What Makes a Better Nanobody Against a Pseudomonadota Cupin

The target is a cupin from Pseudomonadota, possibly one domain of a larger protein: MHEGLPTATASPTCRVLRASDPALAEQGVFYASGISAQTTGATGLSLHRVTIPPGGLARPHLHAAHETAIYALTGTSKVWYGAALEHHEVVAAGDFLYIPAGMPHQPYNDGAEPAVVLVARTDPNTQESVVLLPELDHLHG

The starting nanobody, numbered sequentially rather than by an antibody scheme, is: EVQLVESGGGLVQTGDSLRLSCAASGSSFHLLDSAWFRQAPGKQRELVARVTSGGSTEYADFAKVRFTISRDTAKQTVYLQMSSLRPEDTAVYYCAVEIGAWQYWGQGTQVTVSS

Folding the sequences together gives this model.
Amino acid sequence: MHEGLPTATASPTCRVLRASDPALAEQGVFYASGISAQTTGATGLSLHRVTIPPGGLARPHLHAAHETAIYALTGTSKVWYGAALEHHEVVAAGDFLYIPAGMPHQPYNDGAEPAVVLVARTDPNTQESVVLLPELDHLHG
Amino acid sequence: EVQLVESGGGLVQTGDSLRLSCAASGSSFHLLDSAWFRQAPGKQRELVARVTSGGSTEYADFAKVRFTISRDTAKQTVYLQMSSLRPEDTAVYYCAVEIGAWQYWGQGTQVTVSS
């Protein structure tokens, strides 16, 4: 019922997102299709498979209101974190990484192989709420 | 998987024009922002120009009049047309692709502008 009348909100239901869906295949080299408000109607989280190519480097950033959980599927990535990016960790396949809201961080892959991770965030949107920190851009790369 | 190959650099004279090209590979090029940066000896890398996946452009102050960024999505190529070159434009010019906080860089191409 859509001709000039308010559309009733459907009750949430289970959804399977198929990797073969062309609309989801268009989401980009750093992000694969996943669960979000835009794909499933999620309200409290997102989950995306992210491929970080060799040489991939994020700008320093934080997510002001959202926590991030990461599971490394294959390959190895690295992260600088802290108010001045003074801490460093290596995230190998099988590792988990937790990033609290408001934590400055800069993930990267300086290896020769792609790093593939699952990224869950308490932000249901497909595009992440990124706060760039340009004052930190020069510290590591 | 993304690979970026810059070309078109070289030695030129003050006042010359030069067109840099950056050929990208990967199925997602049309979803990415593209940018040119430069790094002169002893200086930090700085933005020259950016074009978003939607076609909006941004230029550094030094580039606004003399440089034009453009892209050809069918060829997966981003260009930097540089005119009225000055010795101060001498730098390694890097192509980048961007989404969110993520950037991926090419190896760079040298531009040298002599007096």
């Amino acid at each position: 019922m859509h001709e000039g009348l308010p559309t009733a909100t459907a009750s949430p239901t289970c959804r399977v997102l198929r990797a073969s869906d062309p609309a989801l295949a268009e989401q980009g080299v750093f992000y694969a299709s996943g669960i979000s408000a835009q794909t499933t109607g999620a309200t409290g989280l997102s989950l995306h498979r992210v491929t970080i190519p060799p040489g991939g480097l994020a700008r320093p950033h934080l997510h002001a209101a959202h926590e991030t959980a990461i599971y490394a599927l294959t390959g190895t990535s690295k992260v600088w974190y802290g108010a001045a990016l003074e801490h460093h960790e290596v995230v190998a396949a099988g590792d988990f990484l937790y990033i609290p809201a408001g934590m400055p961080h800069q993930p990267y892959n300086d290896g020769a192989e792609p790093a593939v991770v699952l990224v869950a965030r308490t932000d249901p949107n497909t595009q992440e709420s990124v706060v760039l920190l340009p004052e930190l851009d020069h510290l590591h790369g | 998987e993304v690979q970026l190959v810059e070309s078109g650099g070289g030695l030129v004279q003050t006042g010359d024009s030069l067109r840099l090209s950056c050929a990208a590979s990967g199925s997602s090029f049309h979803l990415l922002d593209s940018a040119w940066f430069r790094q002169a000896p002893g200086k930090q890398r700085e933005l020259v120009a950016r074009v978003t996946s939607g076609g909006s452009t941004e230029y550094a102050d030094f580039a606004k009049v003399r440089f034009t960024i453009s892209r050809d999505t069918a060829k997966q190529t981003v260009y930097l047309q540089m005119s009225s070159l000055r010795p101060e434009d001498t730098a390694v010019y890097y192509c980048a692709v961007e989404i969110g906080a993520w950037q991926y860089w090419g190896q760079g191409t040298q531009v040298t502008v002599s007096s």

Every structure and effect described here is a computed prediction, and none rests on a binding measurement.

1. The starting design is the first reference. Its L31, in CDR1, rests against target Q27, while A101, in CDR3, touches target H61 and shares a backbone hydrogen bond with target R59. What does L31->V + A101->G do? The predicted effect is strongly negative, and the mutant has no reliable placement on the target. Glycine removes the methyl group and loosens the backbone, which may unsettle the bond to R59, but the shorter side chain at 31 could also be responsible.

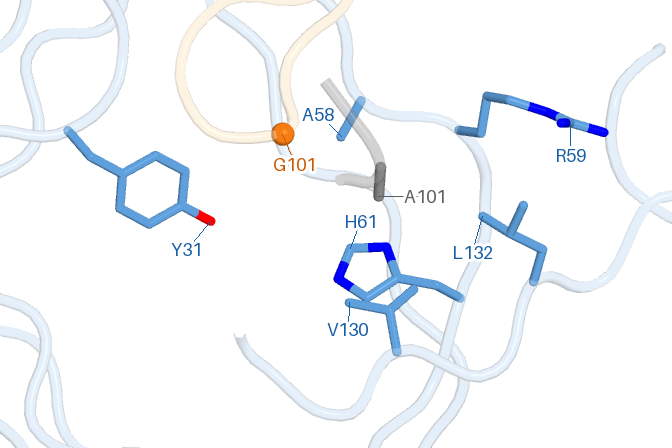
A101->G is overlaid on the earlier pose near target A58, R59 and H61, with the old side chain gray, the new one orange and target residues blue. Only one of the repeated predictions is pictured each time, with dashes for its possible hydrogen bonds; the text follows the consensus of the predictions, so the two can differ.

2. Binder S28, in CDR1, lies against target G28. Binder W102, in CDR3, is surrounded by target F30, Y31, I52, G56, L57, A58 and P107. How does S28->W + W102->V fare? Its predicted effect is also strongly negative, with no dependable pose. Valine probably leaves much of that largely nonpolar pocket empty, though crowding from the new tryptophan at 28 cannot be excluded.

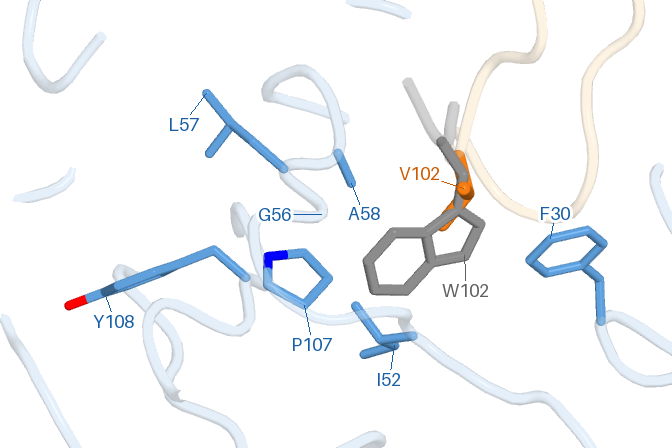
W102->V is shown with target F30, I52, L57, A58 and P107.

3. In CDR3, I99 leans on the target's aromatic pair, F30 and Y31. What happens with I99->F? The predicted effect is neutral, so the reference stays. Phenylalanine keeps Y31 and exchanges F30 for target Q127, apparently an even trade.

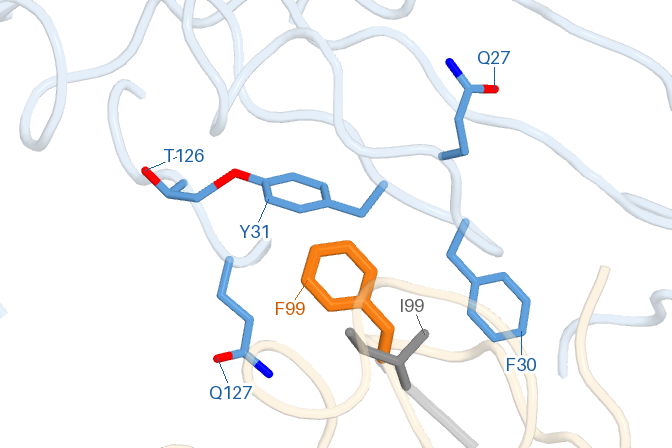
I99->F is shown with target F30, Y31 and Q127.

4. Binder W102 occupies the pocket that includes target F30, I52 and P107. What follows from W102->I alone? The predicted effect is negative and large, and again no convincing complex emerges. This time the loss belongs to one position. Isoleucine is hydrophobic too, so the pocket seems to need the size and flat shape of the tryptophan ring.

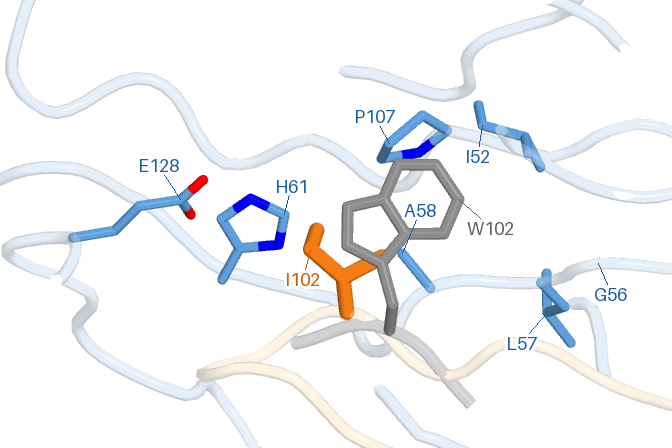
W102->I is shown with target I52, L57, A58 and P107.

5. In CDR1, binder S28 meets target G28 and binder L31 meets target Q27. Where does S28->G + L31->K lead? The predicted effect is positive, and this mutant becomes the reference. The new glycine only grazes target E26, Q27 and G28, while K31 settles against E26. Lysine plausibly suits this acidic neighbor better than leucine does, but the contributions of the two mutations cannot be separated.

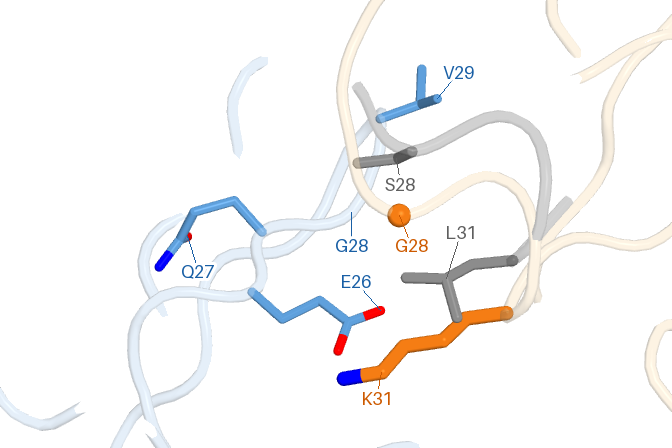
S28->G + L31->K is shown with target E26, Q27, G28 and V29.

6. Binder G100, in CDR3, just brushes target Q127 and V130. What comes of G100->K? The predicted effect is negative. This is despite the lysine reaching target Y31 and E128 and forming a hydrogen bond to the backbone of target T126. The contacts do not explain the loss, and they show that touching more of the target need not improve a design.

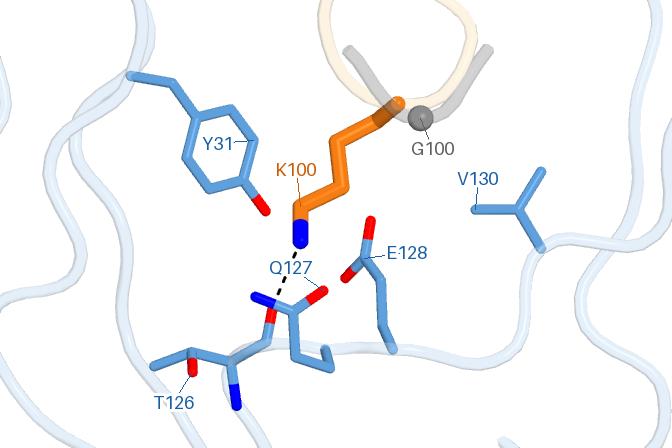
G100->K is shown with target Y31, T126 and E128.

7. Further along CDR3, Q103 lies against target R59 and makes a backbone hydrogen bond with target L57, while Y104 touches target F30 and P53. How does Q103->D + Y104->I compare? Here the predicted effect is negative. Both D103 and binder E98 form salt bridges with R59, but the L57 bond disappears and I104 retains only F30. Charge pairs on an exposed surface must compete with water, so they may not repay the lost backbone pairing and packing.

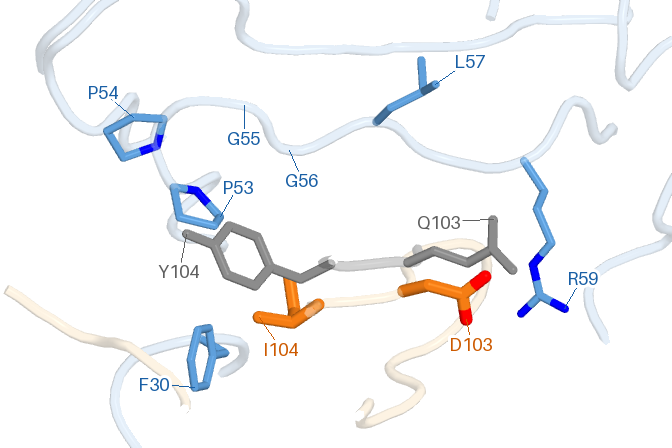
Q103->D + Y104->I is shown with target F30, P53, L57 and R59.

8. In CDR1, S27 skims target G28 and V29, and L32 has no consistent partner on the target. What about S27->G + L32->S? The predicted effect comes out negative. G27 lightly touches the target from E26 to V29, and S32 still has no lasting contact. The interface offers no clear explanation, though the loop may become floppier or lose internal support.

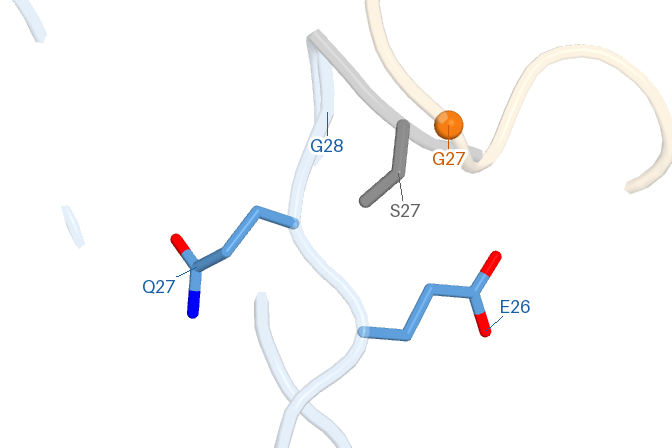
S27->G is shown with target E26, Q27 and G28.

9. Binder Y104 sits against target F30 and P53. What does Y104->D do by itself? The predicted effect is negative. Aspartate keeps F30 but loses P53, and neighboring binder Q103 loses its backbone bond to target L57. A short, charged side chain probably suits this nonpolar patch poorly, and the disturbance seems to spread along the loop.

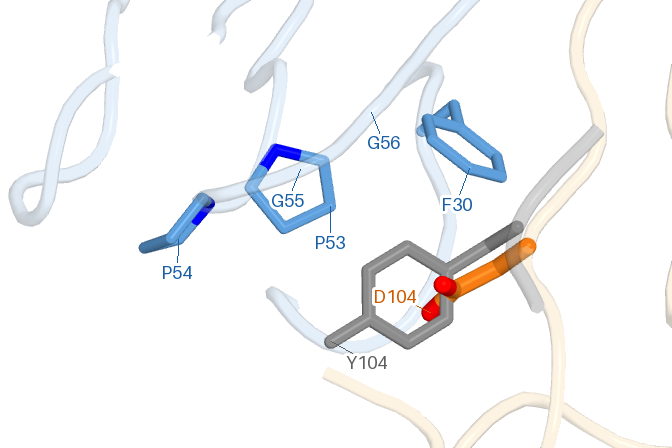
Y104->D is shown with target F30 and P53.

10. In the reference, H30 of CDR1 makes only glancing contact with target E26. How does H30->S turn out? The predicted effect is neutral, and histidine stays. Serine makes no regular contact, while framework residue Q44 gains a hydrogen bond to target H138. The histidine's light touch appears dispensable in this setting.

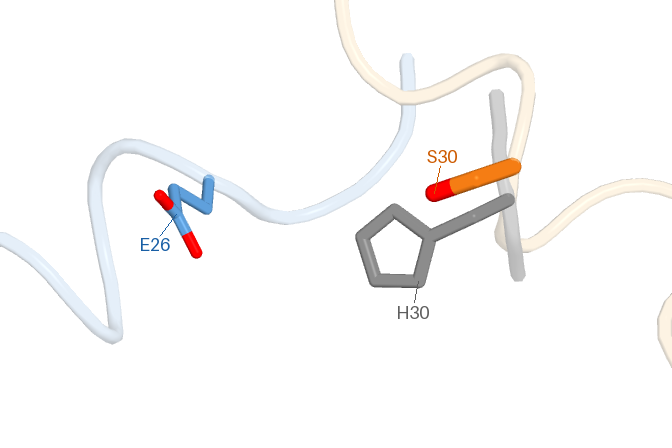
H30->S is shown with target E26.

11. Binder K31 rests on target E26, and binder A101 still touches target H61 and pairs with the backbone of R59. What is the result of K31->D + A101->G? The predicted effect is strongly negative, leaving no trustworthy pose. Aspartate could repel E26, and glycine could loosen CDR3. A101->G also appears in mutant 1, which casts suspicion on it, although both mutants change position 31 as well.

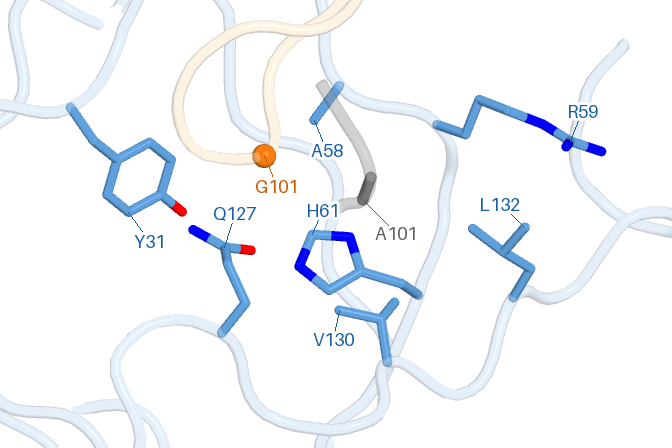
A101->G is overlaid on the earlier pose near target A58, R59, H61 and V130.

12. Binder Y104 has target F30 and P53 as its partners. What does Y104->L bring? A positive effect is predicted, making this mutant the reference. Leucine gives up F30, keeps P53 and adds target G55. It may fit the P53 to G55 turn more snugly than tyrosine does. Shape could matter as well as hydrophobicity, since isoleucine in mutant 7 misses this turn, though there it comes with a second mutation.

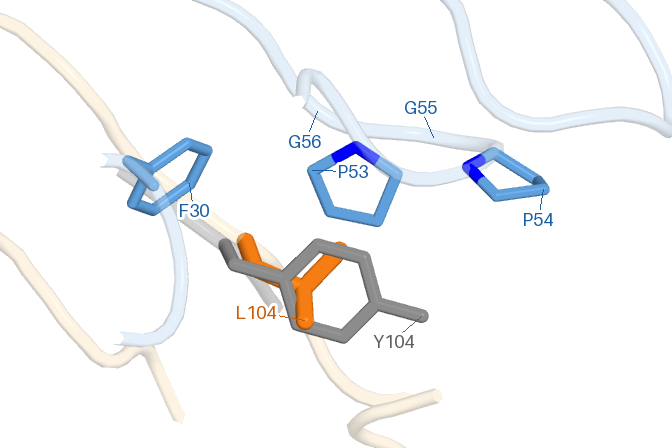
Y104->L is shown with target F30, P53 and G55.

13. With L104 in place, binder G100 has no stable contact with the target. What does G100->K do now? This time the predicted effect is neutral, and glycine is kept. Lysine lies along target Y31, Q127 and E128 and again bonds to the T126 backbone. The contacts do not explain the difference from mutant 6, but in neither setting do they bring a gain.

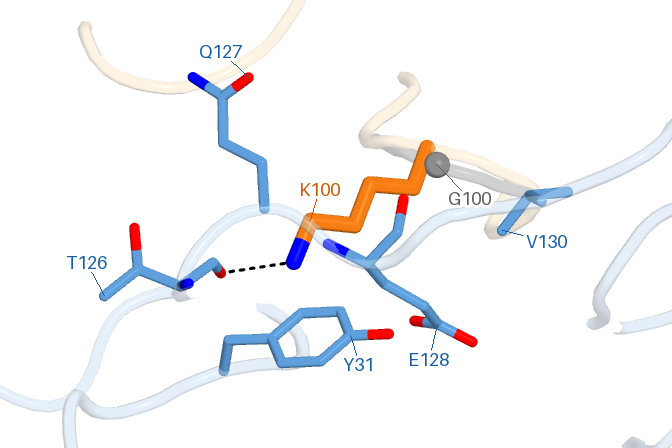
G100->K is shown with target Y31, T126, Q127 and E128.

14. Binder S53, in CDR2, has no persistent target contact, while A101 touches target H61 and bonds to the R59 backbone. How does S53->T + A101->V fare? The predicted effect is positive, and both mutations pass into the new reference. V101 preserves both interactions and adds target A58 and V130, whereas T53 stays clear of the target. Fuller nonpolar packing by valine is the likelier cause, although neither mutation is tested alone.

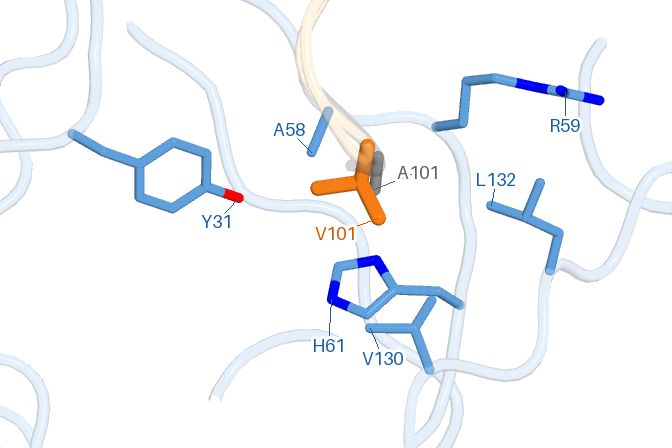
A101->V is shown with target A58, R59, H61 and V130.

15. In this reference, binder L32 touches target V29 and binder L104 lies on target G55. What happens with L32->R + L104->R? The predicted effect is strongly negative. R32 contacts target F30 instead, R104 forms a hydrogen bond to the backbone of target P54, and binder I99 loses its contact with target Y31. Two long, charged side chains probably disrupt the nonpolar packing, and either could be the main cause.

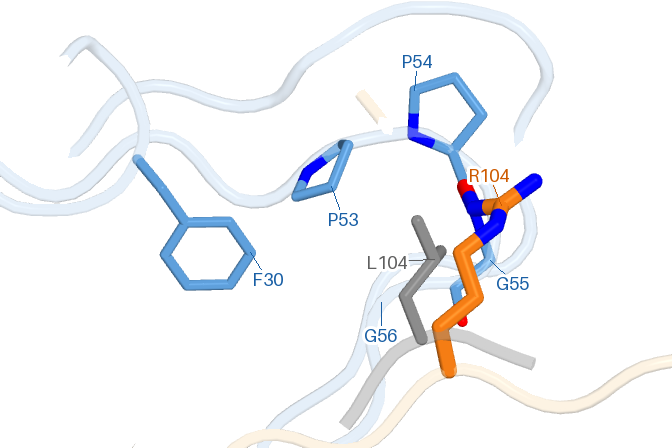
L104->R is shown with target F30, P53, P54 and G55.

The best design overall is mutant 14, carrying S28->G + L31->K + S53->T + A101->V + Y104->L. Its predicted improvement over the start is large, and its modelled interface is moderately confident.

Its sequence is: EVQLVESGGGLVQTGDSLRLSCAASGSGFHKLDSAWFRQAPGKQRELVARVTTGGSTEYADFAKVRFTISRDTAKQTVYLQMSSLRPEDTAVYYCAVEIGVWQLWGQGTQVTVSS

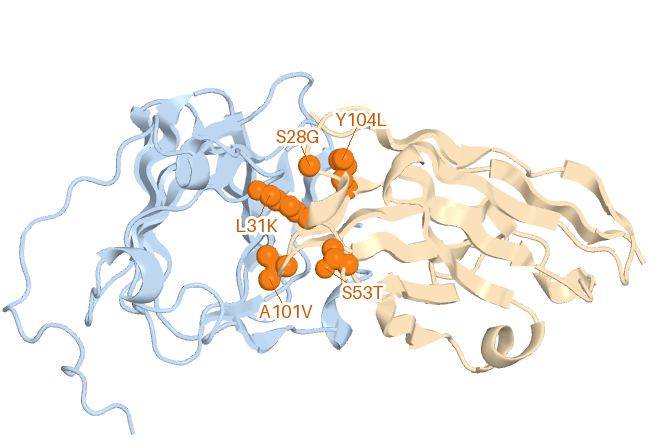
The whole final complex is shown with the target pale blue, the binder pale orange and the side chains that differ from the start as orange spheres.

The predictions favor a binder anchored by CDR3. Above all, they favor tryptophan at 102, filling the pocket formed by target F30, Y31, V50, I52, G56 to A58 and P107, and hydrogen bonding to Y31. Around it, they favor isoleucine or phenylalanine at 99 against target Y31, valine at 101 against target A58, H61 and V130, and leucine at 104 beside target G55. The backbones of binder V101 and Q103 pair with target R59 and L57, and these bonds appear worth preserving. In CDR1, the best design answers target E26 with a salt bridge from K31 and a hydrogen bond from the replaceable H30, while L32 covers target V29.

The predictions disfavor a smaller aliphatic residue at 102 and a charged one at 104, and lysine at 100 earns nothing. With less certainty, because these mutations come only in pairs, they also argue against glycine at 101, aspartate at 31 or 103, and replacing L32 with a polar or charged residue.